# Editing a minibinder against a plant Gnk2-homologous domain

The starting design is an 80-residue minibinder that lays its first and third helices across the strands and adjoining loops of its target, the Gnk2-homologous domain of Arabidopsis thaliana cysteine-rich receptor-like protein kinase 46.

Target sequence: VSHQDTKICASDKEKSAEFKGLVKEVTKSIVEAAPYSRGFSVAKMGIRDLTVYGLGVCWRTLNDELCKLCLADGALSVTSCLPSKEGFALNAGCYLRYSNYTF

Starting design: SEKHIADVRKIFQKHPEKVIAAKGGEKSKAQIERFKRKVEAKFKEFEKRAKEPNITDDGIAEATLDYLEDHHAVVVEFVN

Here is the predicted structure of the unmutated complex.
Amino acid sequence: VSHQDTKICASDKEKSAEFKGLVKEVTKSIVEAAPYSRGFSVAKMGIRDLTVYGLGVCWRTLNDELCKLCLADGALSVTSCLPSKEGFALNAGCYLRYSNYTF
Amino acid sequence: SEKHIADVRKIFQKHPEKVIAAKGGEKSKAQIERFKRKVEAKFKEFEKRAKEPNITDDGIAEATLDYLEDHHAVVVEFVN
């Protein structure tokens, strides 16, 4: 089984001061919900004209605790992309992404 | 959803090559080609599902999960 972790950050940056906070809130929502939503969650949160979109999934072979831990690690990984407008993390057993545009 | 499909492809575009580099020395050329073909087939199944009219955000997330699990199963088959 491949356990290759991958993180990709876009080169374009979001300038809004609120962006980092929204990304953290969106990823937190996904980490908390996906383990109890059949292993996936989609979230979006906005303030004024800024909206952050996120998607997270866990392989169904992970129990709830492992899914939460995997996605939490993914959230830390994509947070390191900030202020990039989009980030993706593929870990062993889960995938998490965010962006400031719909996908 | 086309952006999401492209992003999933981007993340996984090098993964089969990394698996082959790690384990391909133990495998025949035919086994390696079958592995590559199966991985691509699973991505095309995902792409077809993600492009379906009226697919929801949850549907896209579920299709993504299914692809990740399918990709993993193909890797396990190749490695074993």

Helix 1 covers the target's F88, L90 and R97, while helix 3 runs past the target's F40, V57, W59 and R60. All structures and outcomes here come from computed models, not measurements. Each step edits the parent sequence, meaning the best binder design so far.

## Step 1

Problem: With L to I at position 68 and E to R at position 69, would the design bind the target better or worse?

Solution: Worse, by prediction, so the parent sequence stays. Binder L68 rests against target W59 and Y95, and binder E69 forms a salt bridge with target R60. The variant has no reliable placement, but an arginine facing that arginine would plausibly be repelled.

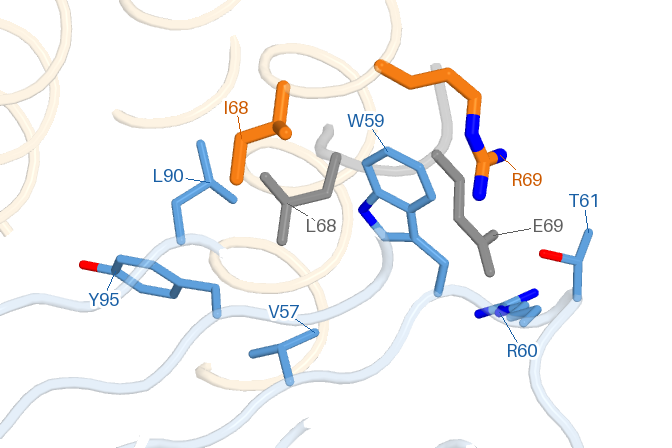
L to I at position 68 and E to R at position 69, with old side chains gray, new ones orange, and target residues, including W59, R60 and Y95, blue. Throughout, dashed lines are the polar contacts of just the one model drawn; the discussion ignores those that don't recur across predictions.

## Step 2

Problem: Given H to D at position 4 and F to L at position 12, would the binder hold on more firmly?

Solution: No, it is expected to hold less firmly, and both edits are dropped. Binder H4 touches target L55 and F103 and hydrogen-bonds to target R97, while binder F12 meets target L90. The new arrangement is uncertain; aspartate may be costly to bury beside nonpolar residues.

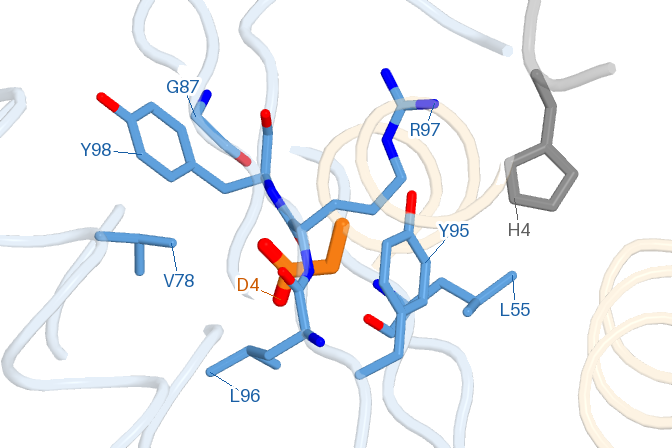
H to D at position 4, overlaid on the parent's pose near target L55 and R97.

## Step 3

Problem: Does combining H to Y at position 4 with L to Q at position 65 help or hurt?

Solution: It helps greatly in the prediction, and this becomes the parent sequence. Binder Y4 stays against target L55 and F103, and leans on target R97 instead of hydrogen-bonding to it. On helix 3, binder L65 only nestles against the target. Q65 still touches target V57 and R60, but adds hydrogen bonds to R60 and to the backbone of target R38 and C58.

An amide can satisfy polar groups that leucine cannot, which may explain the gain, though neither edit is tested alone. Binder S1 also gains a backbone hydrogen bond with target F103.

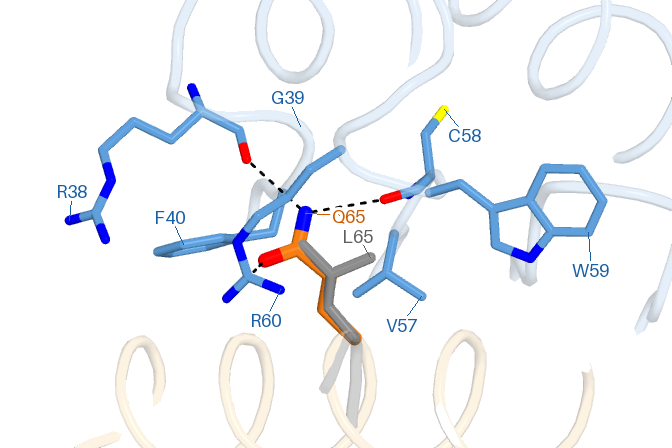
L to Q at position 65, among target R38, V57, C58 and R60.

## Step 4

Problem: Do T to F at position 64 and E to Y at position 69 improve binding?

Solution: No, predicted binding is far worse, and neither is kept. Binder T64 fits against target V57 and Y95, and binder E69 pairs with target R60. No dependable pose emerges. Phenylalanine may crowd the threonine's site, and tyrosine gives up the complementary charge.

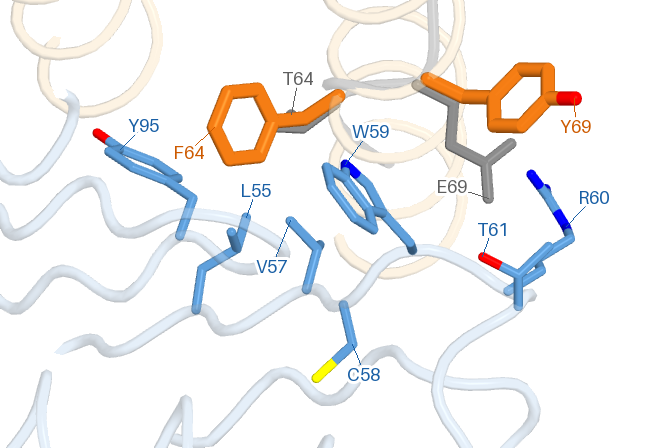
T to F at position 64 and E to Y at position 69, overlaid on the parent's pose near target V57, R60 and Y95.

## Step 5

Problem: How does binding respond to Y to V at position 4, F to L at position 12 and T to F at position 64?

Solution: Modelled binding is severely impaired, so the parent sequence stands. The binder sits differently: V4 meets target F40 in place of L55, R97 and F103, and binder L12 loses target L90. Binder F64 keeps target V57 but trades Y95 for F40 and L55. Shrinking side chains on one helix while adding bulk to the other may upset their joint fit.

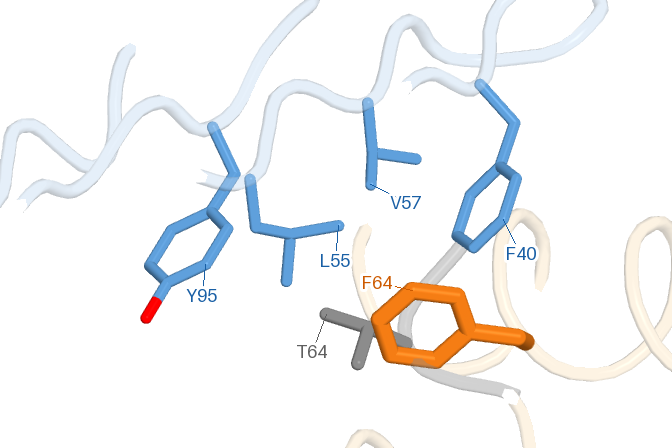
T to F at position 64, with target F40, L55, V57 and Y95.

## Step 6

Problem: Where do D to Y at position 7 and H to K at position 72 land the design relative to the parent sequence?

Solution: Far below it in the prediction; both are discarded. Binder D7, although near the negative target E86, forms a salt bridge with target R97 and a hydrogen bond with target Y101. Binder H72 lies against target W59. The variant cannot be placed reliably, perhaps because the charge pair and the histidine ring are gone.

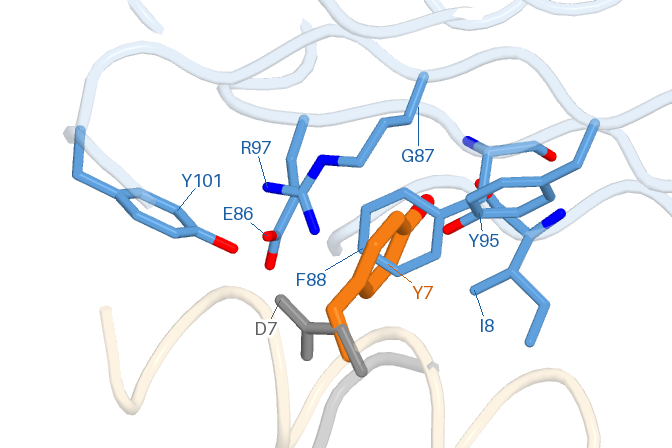
D to Y at position 7, overlaid on the parent's pose near target E86, R97 and Y101.

## Step 7

Problem: Would the variant with Y to E at position 4, D to A at position 58 and I to Y at position 60 bind the target better or worse than the parent sequence?

Solution: Much worse, as computed, and none of the edits carries forward. Binder Y4 lies between target L55, R97 and F103, binder D58 touches target F40, and binder I60 only grazes the target. Without a trustworthy pose, replacing the ring at position 4 with a charge is only a suspect.

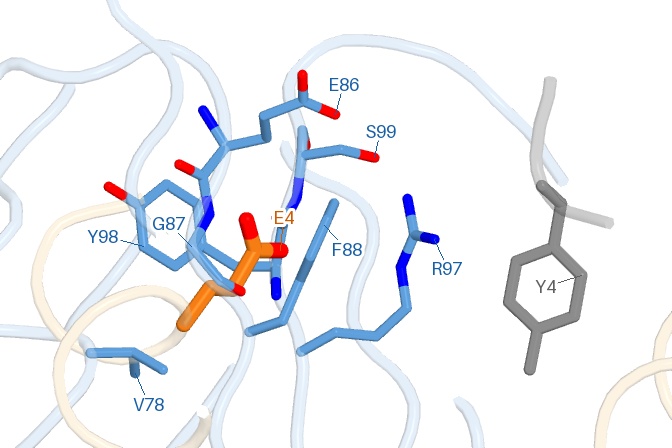
Y to E at position 4, overlaid on the parent's pose near target E86, F88 and R97.

## Step 8

Problem: With I to V at position 11 and Q to L at position 65, would the grip be firmer?

Solution: No, the predicted grip is far weaker, and the parent sequence remains. The shorter binder V11 keeps target F88, L90 and Y95 but loses T6, I8 and A89. Binder L65 occupies the glutamine's site without its hydrogen bonds. Either loss could matter.

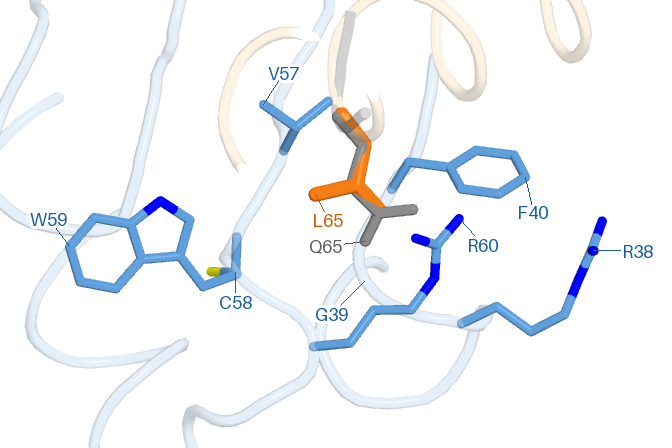
Q to L at position 65, with target R38, V57, C58 and R60.

## Step 9

Problem: Do K to A at position 10, L to R at position 68 and E to D at position 69 help or hurt?

Solution: They hurt predicted binding badly and are set aside. Binder K10 touches target I8, binder L68 nestles among target V57, C58, W59 and C94, and binder E69 reaches target R60. No clear pose results. Arginine probably suits the nonpolar patch poorly, and the other edits shorten contacting side chains.

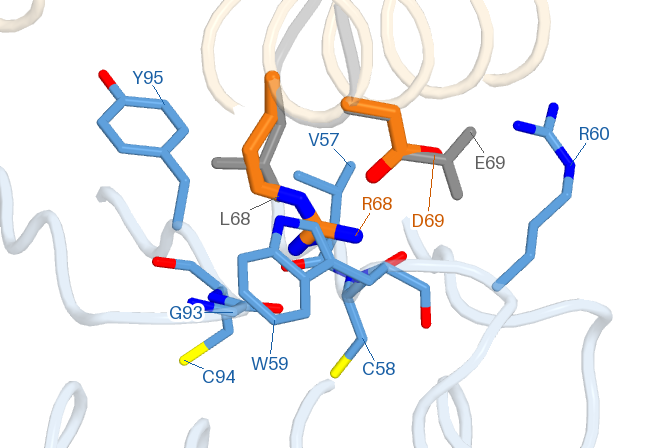
L to R at position 68 and E to D at position 69, overlaid on the parent's pose near target W59, R60 and C94.

## Step 10

Problem: Is binding improved by K to Y at position 3, D to Y at position 7 and D to F at position 58?

Solution: No, it is computed to be far worse, leaving the parent sequence unchanged. Binder K3 and D7 form salt bridges with target E86 and R97 respectively, and binder D58 touches target F40. The variant's placement is unresolved, but neutral rings seem poor substitutes for those paired charges.

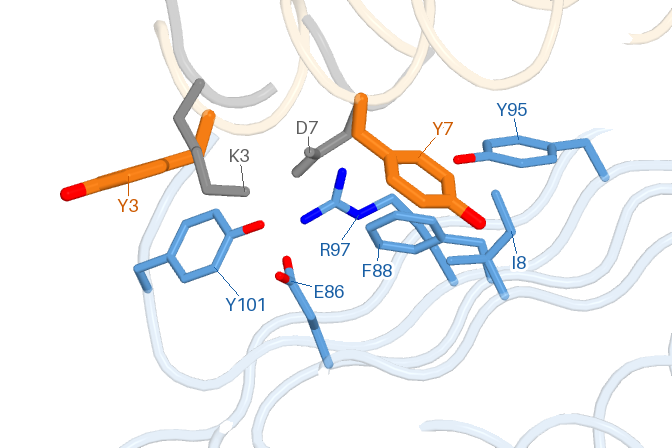
K to Y at position 3 and D to Y at position 7, overlaid on the parent's pose near target E86, R97 and Y101.

## Step 11

Problem: What happens to binding with S to P at position 1, K to R at position 3 and Q to L at position 65?

Solution: Predicted binding is greatly impaired, so the set is dropped. Binder P1 only brushes target F103, losing serine's backbone hydrogen bond, and binder L65 lacks glutamine's hydrogen bonds. Binder R3 keeps the salt bridge to target E86 and adds a hydrogen bond to target Y101, making it a less likely cause.

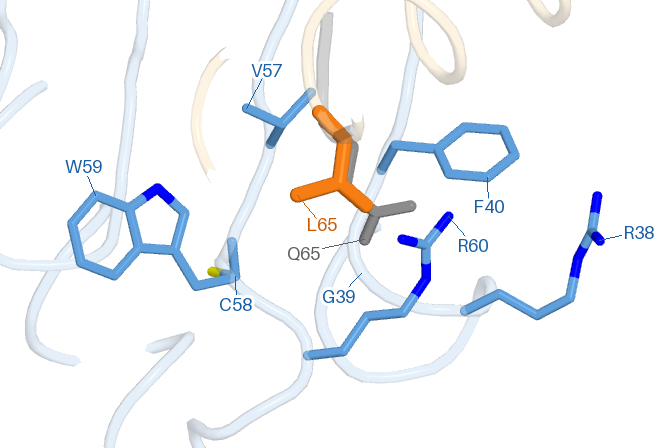
Q to L at position 65, beside target V57, W59 and R60.

## Step 12

Problem: Where does a variant with H to T at position 15 and E to T at position 62 stand?

Solution: Far below the parent sequence by prediction, so it is not kept. Binder H15 touches target Q4, while binder E62 rests on target F40 and pairs with target R60. The variant finds no convincing pose; short, neutral threonine cannot replace that salt bridge, which may contribute.

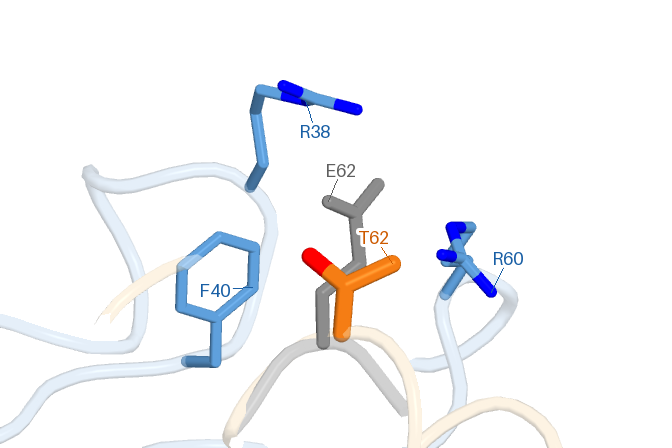
E to T at position 62, overlaid on the parent's pose near target R38, F40 and R60.

## Step 13

Problem: Would a design carrying Q to Y at position 65 and E to D at position 69 bind better or worse than the parent sequence?

Solution: Far worse in the model, and the parent sequence holds. Binder Y65 contacts target F40, V57 and their neighbours without glutamine's hydrogen bonds. Binder D69 keeps the salt bridge to target R60 but loses the bond to its backbone and the contact with target W59. Binder E62 also loses its salt bridge. Reach and geometry appear to matter alongside charge.

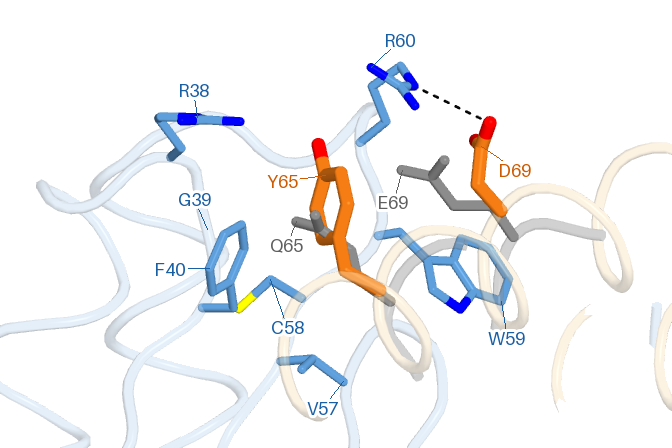
Q to Y at position 65 and E to D at position 69, with target F40, W59 and R60.

## Step 14

Problem: Would K to R at position 3, Q to G at position 13 and P to A at position 16 give a firmer hold?

Solution: Yes, a much firmer predicted hold, and this becomes the parent sequence. Binder R3, like lysine, pairs with target E86 and touches target Y101. Positions 13 and 16 make no lasting target contact before or after, so the edited residues' contacts do not explain the gain.

Nearby, binder K14 now touches target T6 and hydrogen-bonds to the backbone of target K7, and binder H15 reaches target L90. Removing proline may let helix 1 settle better, but no edit is isolated.

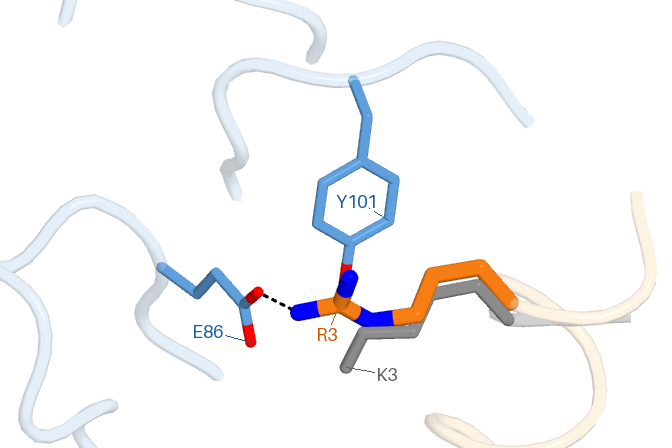
K to R at position 3, with target E86 and Y101.

## Step 15

Problem: Do K to V at position 14, D to N at position 58 and Q to L at position 65 help or hurt?

Solution: They hurt modelled binding and are not adopted. Binder V14 keeps target T6 but loses I8 and the bond to K7's backbone. Binder N58 still touches target F40, while binder L65 again gives up hydrogen bonds. The lost bonds to the target's backbone are a plausible cause.

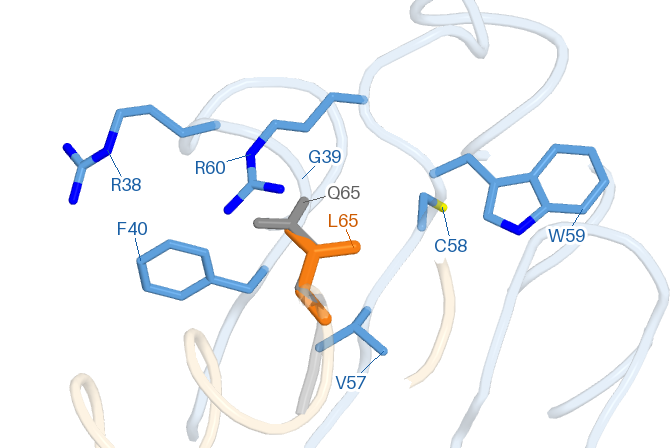
Q to L at position 65, near target G39, V57, C58 and R60.

## Step 16

Problem: Do I to Y at position 11, K to N at position 14 and A to M at position 61 improve binding?

Solution: No, expected binding is far worse, and the parent sequence stays. Binder Y11 keeps target F88 but leaves L90 and Y95 for E86 and R97. Binder N14 retains only target I8, and binder M61 meets target F40 and L55 as alanine does. The pose shifts, perhaps to accommodate the added bulk, and binder S1 and R3 lose their bonds to target F103 and E86.

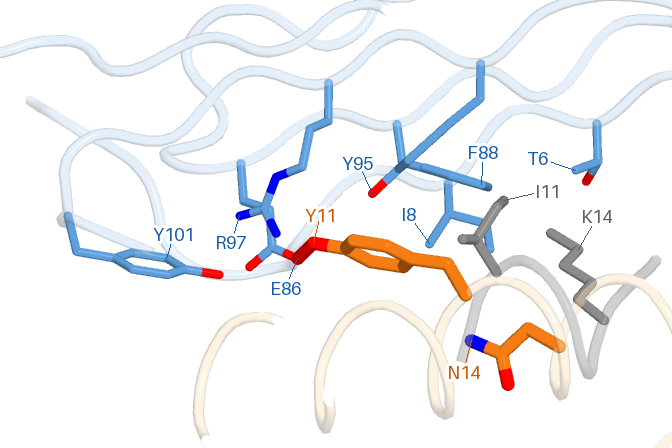
I to Y at position 11 and K to N at position 14, with target I8, E86, F88 and R97.

## What this target wants

The best design comes from step 14 and is predicted to bind far better than the start. It carries K to R at position 3, H to Y at position 4, Q to G at position 13, P to A at position 16 and L to Q at position 65.

Final design: SERYIADVRKIFGKHAEKVIAAKGGEKSKAQIERFKRKVEAKFKEFEKRAKEPNITDDGIAEATQDYLEDHHAVVVEFVN

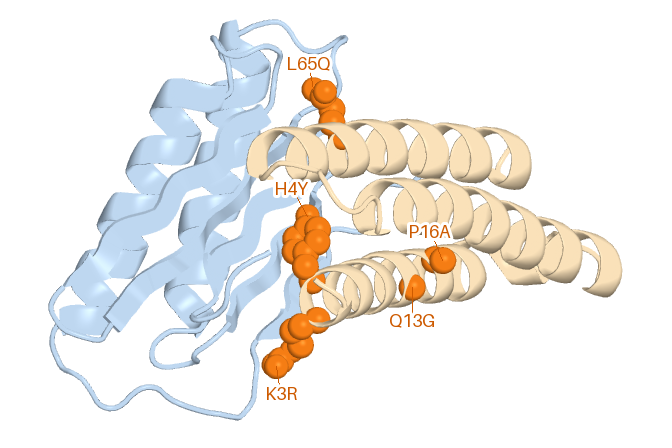
The final complex, with the target pale blue, the binder pale orange and side chains that differ from the start as orange spheres.

Because edits always come in groups, preferences at single positions are inferences. On helix 1, the predictions favor tyrosine at position 4 against target L55, R97 and F103, and isoleucine at 11 and phenylalanine at 12 over target L90 and Y95. Around these, they favor a positive charge at 3 for target E86, aspartate at 7 for target R97, and hydrogen bonds from binder S1 and K14 to the target's backbone.

On helix 3, they favor glutamine at 65 for the backbone of target R38 and C58, glutamates at 62 and 69 around target R60, leucine at 68 beside target W59, and small side chains at 61 and 64.

The predictions argue against putting charges at 4 or 68, swapping salt bridges for aromatic rings, resizing the side chain at 11, or replacing hydrogen bonds at 65 with nonpolar contact alone.